# Fitting a minibinder to a bacterial glycosyltransferase

How does a small protein cover an oily surface with charges around its edge? This site on a glycosyltransferase from Enterobacterales poses that problem: its strands display isoleucine, valine and aromatic side chains, with lysines and glutamates nearby. Our 63-residue minibinder meets it mainly through helices 1 and 3. All structures here are models, so every effect on binding is a prediction.

Target sequence: MIKIKIILTACRLHPQKGVANSINAIELIRERDDFVLVVVGDGPDLNRLKLLVKDKNLKIKYFLGALKRTELAEVEAESDLFLFLTDRIEGLPLNVLEAASVGLPIILSKQVKLFMSNNITLVNSRDFKTIAKEIQRILELPLESKKRYLPDEYTLQYTGKKYQDLLDSIKTNGEQN

Starting binder: MPPGAIPKFFSMLLEFIDAFENGDKEEAERLKKELKKYVEETFGGTQLYDAYMKIIEEFLAEN

Folding the sequences together gives this model.
């Protein structure tokens, strides 16, 4: 039995949030048989995204609807990669912060006003070839590499302080690692 | 839920879909029953149960 890798994206489903960018990048690696794209959220773009998947004949993508934070955290904990490929300038989304706090590797648009973390890869949201290459690189990382991204300081006890430090950094000057 | 439960759901789902699309009706029916039982036992009482059952039912309605 092949272990299925999970690529996750979670946001309100608005066209500007770029779930279509994730779908377009995933299409470039559709020949792989060892992963699924999981979309968490609801919103006005849902039907268009479902049609896009159907038109591309992508069988590896699943819409879960909106989830409470508890269930989203369970999905994040069992995922291999988080994508947030927004087309607009955004502040720090809570879903990205939650994924970062559990050490989930992240591919993120350069448009997001950012903290920096060792597990975040920045991309142009429309450069699907580069995004697909980074997806494949991350999915092929040795298992040992993937699991050691969450040092003890990213536990629940630490996460509240980390959020506040990140918010303070963005407010003052947005320095990056 | 048990560790690895979500990847296991997708492994079982993809096996069911493969059997269905290959025309192996007896295997597809067996795998569908196992998949639904697994979803009930593992995710019952959560939003994940509703989401995973909806995925299965939407596939069946479209095919």
């Amino acid at each position: 039995m092949i272990k299925i890798k999970i690529i996750l994206t979670a946001c309100r489903l608005h066209p500007q949030k770029g779930v279509a960018n994730s779908i377009n990048a995933i299409e470039l690696i559709r020949e792989r048989d060892d992963f699924v794209l999981v979309v968490v959220g609801d919103g006005p773009d849902l039907n268009r995204l479902k049609l896009l998947v159907k038109d591309k004949n992508l069988k590896i993508k699943y819409f879960l609807g909106a989830l409470k934070r508890t269930e989203l955290a369970e999905v994040e904990a069992e995922s291999d990669l988080f994508l947030f490929l927004t087309d607009r300038i955004e502040g720090l989304p809570l879903n990205v912060l939650e994924a970062a706090s559990v050490g989930l590797p992240i591919i993120l648009s350069k448009q997001v006003k950012l903290f920096m973390s060792n597990n975040i890869t920045l991309v142009n949201s429309r450069d699907f070839k580069t995004i697909a290459k980074e997806i494949q690189r991350i999915l092929e990382l040795p298992l040992e590499s993937k699991k050691r991204y969450l040092p003890d300081e990213y536990t629940l006890q630490y996460t509240g302080k980390k959020y506040q430090d990140l918010l303070d950094s963005i407010k003052t000057n947005g320095e990056q690692n | 839920m048990p560790p690895g439960a979500i990847p296991k759901f997708f492994s079982m789902l993809l096996e069911f879909i493969d059997a269905f699309e290959n025309g192996d009706k007896e295997e597809a029916e067996r795998l569908k029953k196992e998949l639904k039982k697994y979803v009930e036992e593992t995710f019952g009482g959560t939003q994940l149960y509703d989401a995973y059952m909806k995925i299965i039912e939407e596939f069946l309605a479209e095919n």

Each mutant makes one change to the binder and is compared with the working design, the best so far.

## 1. What does p.Glu58His do?

Binder Glu58, on helix 3, only grazes target Lys50. With histidine there, computed binding goes down sharply. The mutant has no reliable pose, but losing a negative charge near the lysine may contribute.

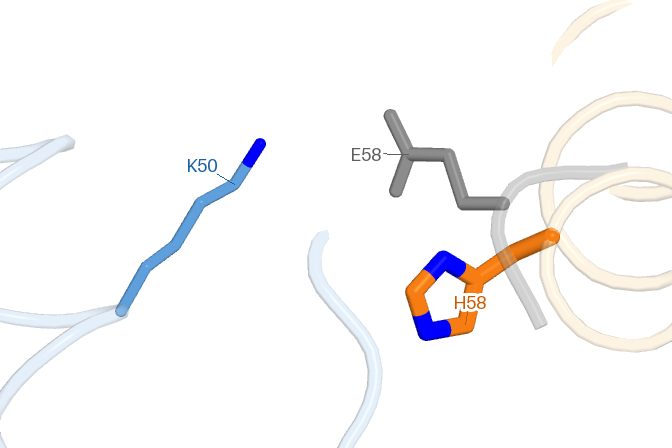
The p.Glu58His change near target Lys50, with the old side chain gray, the new one orange and target residues blue. In every panel, a dashed line is a polar contact in that particular model; only those that persist from model to model count as bonds in the text.

## 2. How does p.Ala51Met fare?

Ala51, also on helix 3, rests against target Leu64. Methionine is expected to reduce affinity. The model cannot place this mutant confidently; the longer side chain may lack room.

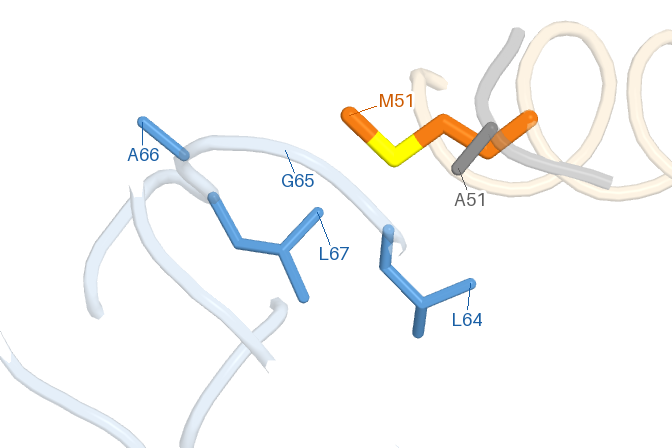
The p.Ala51Met change with target Leu64, Gly65, Ala66 and Leu67.

## 3. What follows from p.Phe10Ile?

From helix 1, Phe10 reaches target Ile4, Ile6, Val36, Val38 and Tyr62. The isoleucine mutant underperforms badly in silico. No trustworthy pose emerges, though a smaller, branched side chain plausibly cannot fill the ring's space.

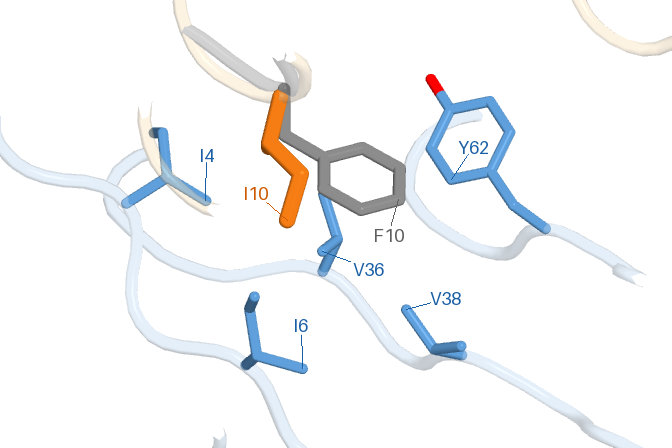
The p.Phe10Ile mutant laid onto the earlier design's pose, with target Ile4, Ile6, Val36, Val38 and Tyr62.

## 4. Does p.Pro3Tyr matter?

Pro3, in the binder's opening loop, brushes target Glu78. The predicted effect of tyrosine is neutral, so proline stays. The new ring does lie against Glu78, but this peripheral contact apparently adds little.

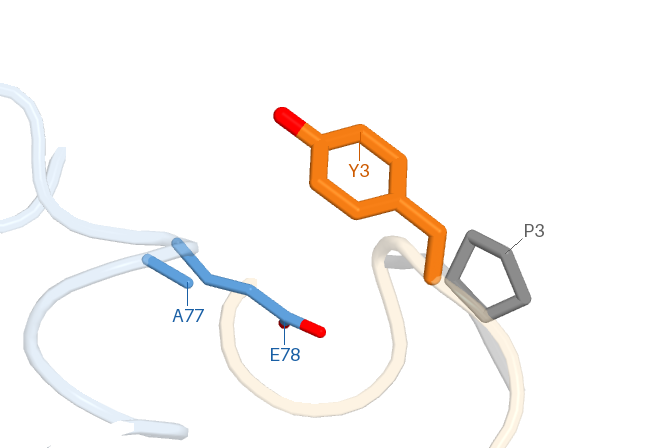
The p.Pro3Tyr change with target Ala77 and Glu78.

## 5. What about p.Phe10Leu?

Leucine now replaces the ring nestled among target Ile4, Ile6, Val36, Val38 and Tyr62. The mutant is expected to be a much weaker binder. Its pose is uncertain, but the result suggests that being hydrophobic is not enough here.

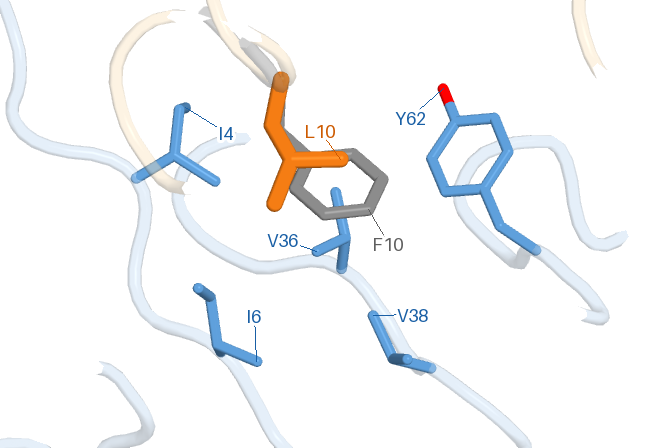
The p.Phe10Leu change with target Ile4, Ile6, Val36, Val38 and Tyr62.

## 6. Where does p.Ile55Met lead?

Ile55 leans from helix 3 onto target Tyr62. Computed binding holds roughly steady with methionine, and isoleucine is retained. Methionine touches both Tyr62 and Leu64 on the target, perhaps offsetting the extra contact with the cost of ordering a flexible chain.

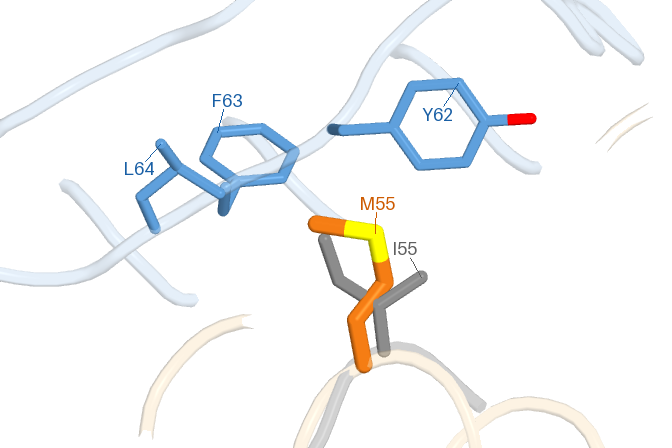
The p.Ile55Met change with target Tyr62, Phe63 and Leu64.

## 7. What is the effect of p.Pro7Phe?

Pro7, early in helix 1, sits against target Ile6 and Glu78. The predicted effect is negative. Without a dependable pose, we can only suspect that phenylalanine is too bulky or that proline helps shape the helix's start.

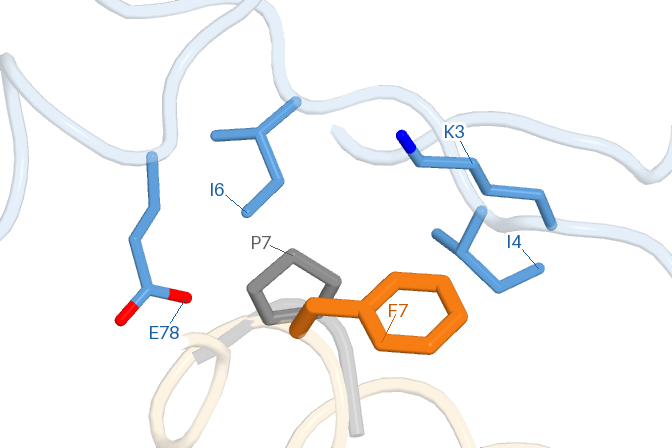
The p.Pro7Phe change with target Lys3, Ile4, Ile6 and Glu78.

## 8. How does p.Glu21Asp compare?

Glu21, on helix 1, forms a salt bridge with target Lys59. Aspartate is expected to enhance affinity and enters the working design. It makes the same bridge, so the contacts leave the gain unexplained, although a shorter side chain has less freedom to lose on binding.

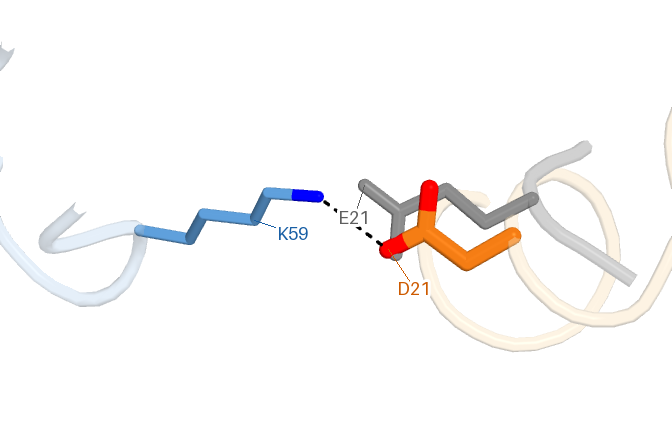
The p.Glu21Asp change with target Lys59.

## 9. What happens with p.Gln47Asp?

Gln47, on helix 3, hydrogen-bonds to the backbone of target Ala66 and Lys68 and lies against target Leu67, Lys68 and Glu71. Its own backbone also bonds to Glu71. Computed binding goes down steeply. Aspartate loses the Ala66 bond and Leu67 contact while bringing negative charge close to Glu71, so short reach and repulsion probably both count.

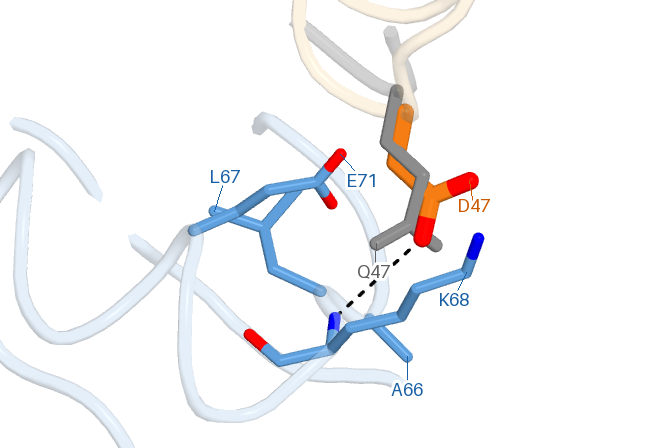
The p.Gln47Asp change with target Ala66, Leu67, Lys68 and Glu71.

## 10. How does p.Ser11Glu play out?

Ser11, on helix 1, touches target Met1 and hydrogen-bonds to the backbone of target Ile2. The glutamate mutant outperforms in silico and becomes the working design, with Asp21 retained. Glu11 instead contacts target Ile4 and bonds to its backbone. A carboxylate is a good acceptor for a backbone NH, which may explain the gain.

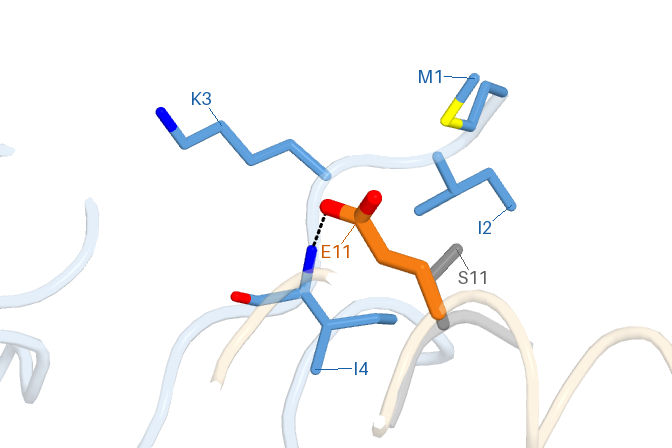
The p.Ser11Glu change with target Met1, Ile2, Lys3 and Ile4.

## 11. What does p.Leu48Val do?

Leu48, on helix 3, currently nestles against target Leu67 and Val75. Valine is expected to reduce affinity greatly. It reaches only Leu67, and binder Gln47 loses its bond to the target's Lys68 backbone. Shortening this side chain seems to loosen its neighbor too.

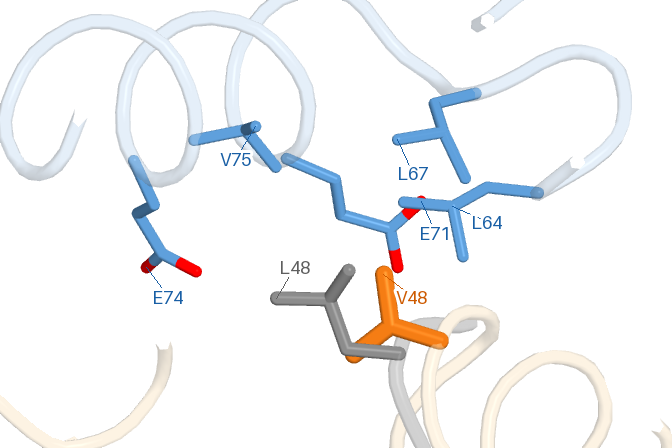
The p.Leu48Val change with target Leu64, Leu67, Glu71, Glu74 and Val75.

## 12. How does p.Tyr52Phe fare?

Tyr52, on helix 3, lies against target Leu64. The predicted effect is positive, and Phe52 joins the working design. The Leu64 contact persists, binder Glu15 now touches target Met1, and binder Leu48 trades target Val75 for Glu71. These shifts offer no clear explanation, but a ring without a hydroxyl may better suit the nonpolar surroundings.

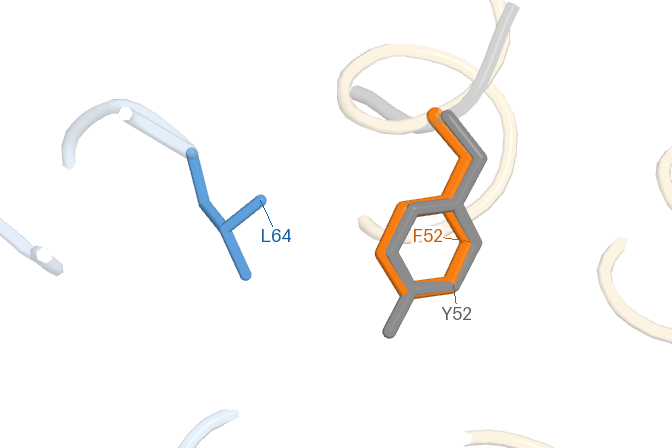
The p.Tyr52Phe change with target Leu64.

## 13. What follows from p.Phe10Tyr?

Phe10 now contacts target Ile6, Val36, Val38 and Tyr62. With tyrosine, computed binding goes down by a wide margin. All four contacts survive, target Ile4 is added, and binder Met1 reaches target Glu78. The likely cost is burying a hydroxyl in an oily pocket.

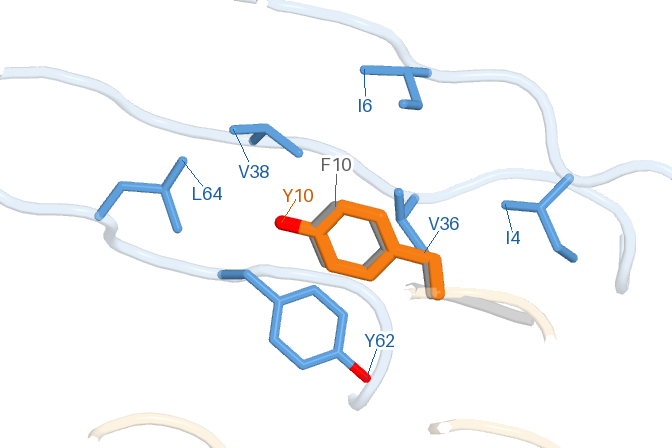
The p.Phe10Tyr change with target Ile4, Ile6, Val36, Val38, Tyr62 and Leu64.

## 14. What about p.Phe10Met?

Here a flexible chain replaces the ring that meets target Ile6, Val36, Val38 and Tyr62. This mutant is expected to be a far weaker binder. Methionine picks up target Ile4 but loses Ile6 and Val38, probably because it lacks the ring's breadth.

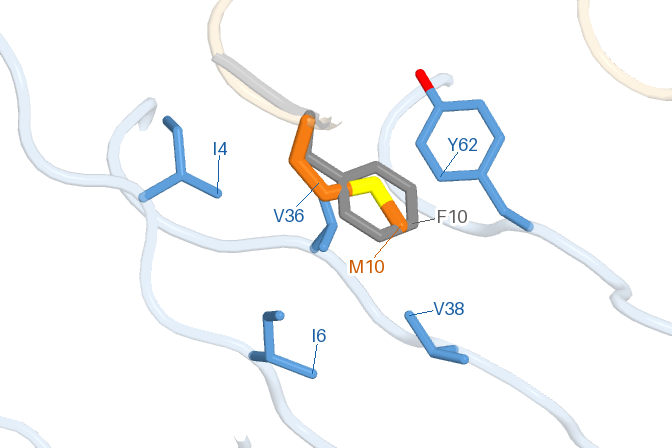
The p.Phe10Met change with target Ile4, Ile6, Val36, Val38 and Tyr62.

## 15. How does p.Phe10Leu behave in this background?

The working design now carries Glu11, Asp21 and Phe52, with Phe10 against target Ile6, Val36, Val38 and Tyr62. Leucine again underperforms heavily in silico. It gains target Ile4 but misses Val38, while binder Glu11 lets go of target Ile4 and binder Ile6 of target Ile6. A poorly filled pocket appears to unsettle helix 1.

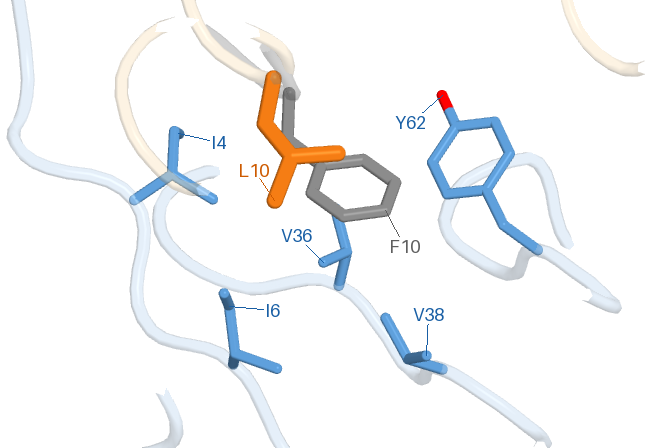
The p.Phe10Leu change in the updated design, with target Ile4, Ile6, Val36, Val38 and Tyr62.

## 16. Where does p.Leu48Ser lead?

Leu48 now sits against target Leu67 and Glu71. The predicted effect of serine is strongly negative. It hydrogen-bonds to Glu71 through both side chain and backbone but gives up Leu67, and binder Ile6 and Gln47 no longer rest on target Glu78 and Glu71, respectively. As with valine, lost nonpolar reach is the likely problem.

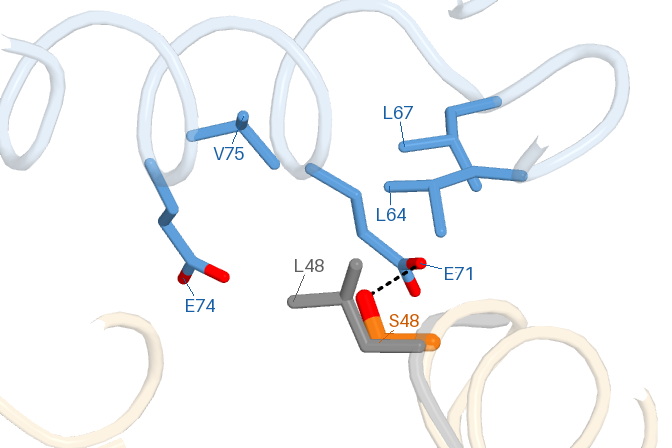
The p.Leu48Ser change with target Leu64, Leu67, Glu71, Glu74 and Val75.

## 17. What is the effect of p.Ile6Tyr?

Binder Ile6, on helix 1, touches target Ile6, Val75 and Glu78, and its backbone bonds to Glu78. Tyrosine is expected to reduce affinity substantially. It touches the same residues, but the backbone bonds from binder positions 5 and 6 to Glu78 vanish, and binder Phe10 loses target Ile6. The larger ring probably pushes the helix out of position.

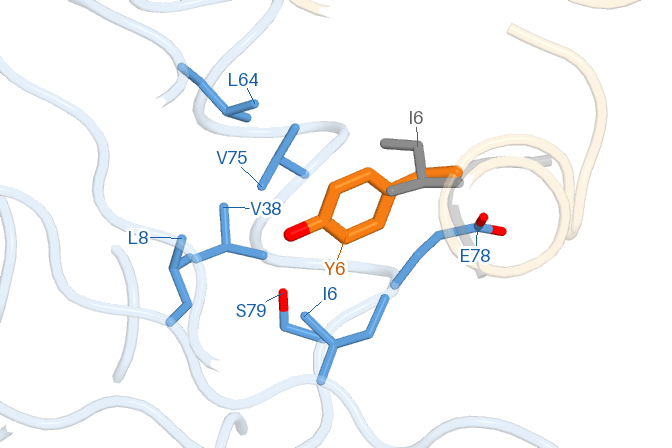
The p.Ile6Tyr change with target Ile6, Leu8, Val38, Leu64, Val75, Glu78 and Ser79.

## 18. What happens with p.Gly4Val?

Gly4, in the loop before helix 1, makes a backbone hydrogen bond to target Glu78. Computed binding goes down markedly. Valine merely skims Glu78, and the distant bridge between binder Asp21 and target Lys59 breaks. Glycine may permit a backbone turn that valine resists.

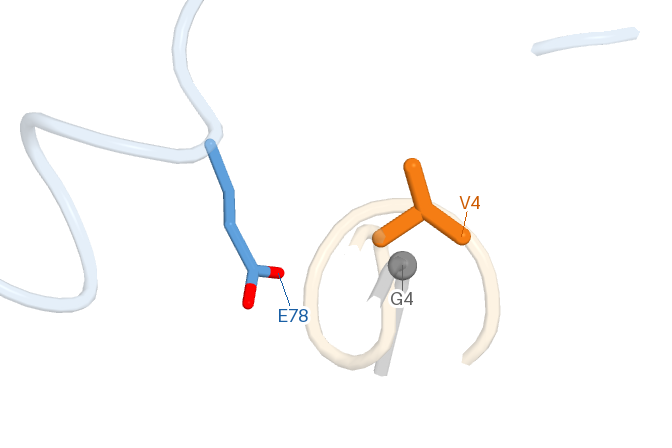
The p.Gly4Val change with target Glu78.

## What this target wants

The best design combines p.Ser11Glu, p.Glu21Asp and p.Tyr52Phe. It has a confidently modeled interface and far outperforms the starting binder in silico.

Final binder: MPPGAIPKFFEMLLEFIDAFDNGDKEEAERLKKELKKYVEETFGGTQLYDAFMKIIEEFLAEN

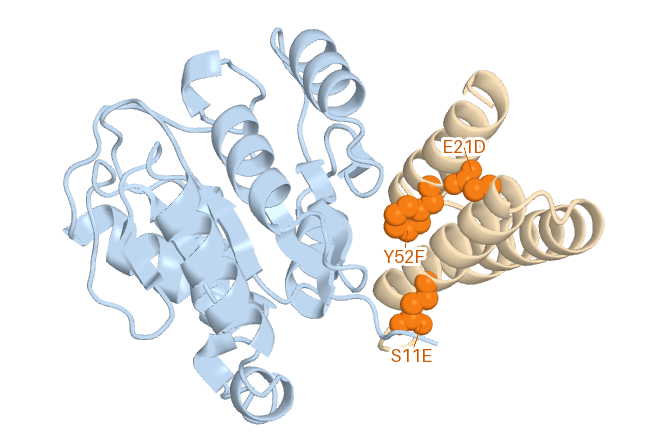
The final complex, with the target pale blue, the binder pale orange and side chains that differ from the start as orange spheres.

The predictions favor closely fitted nonpolar side chains. Binder position 10 calls for phenylalanine against target Ile6, Val36, Val38 and Tyr62; isoleucine, leucine, methionine and tyrosine all fall far short. Leu48 supplies the reach to target Leu67, while small Ala51 and hydroxyl-free Phe52 suit target Leu64. Position 55 accepts isoleucine or methionine.

Around this core, the models favor Gly4, Ile6 and Pro7, with the binder's backbone bonding to target Glu78. They also prefer neutral Gln47 and acidic Glu11 for bonding to target backbone, and Asp21 and Glu58 for pairing with target Lys59 and Lys50, both salt bridges in the final model.

The predictions argue against added bulk at binder positions 4, 6, 7 and 51, a shorter side chain at 48, and negative charge at 47, beside target Glu71.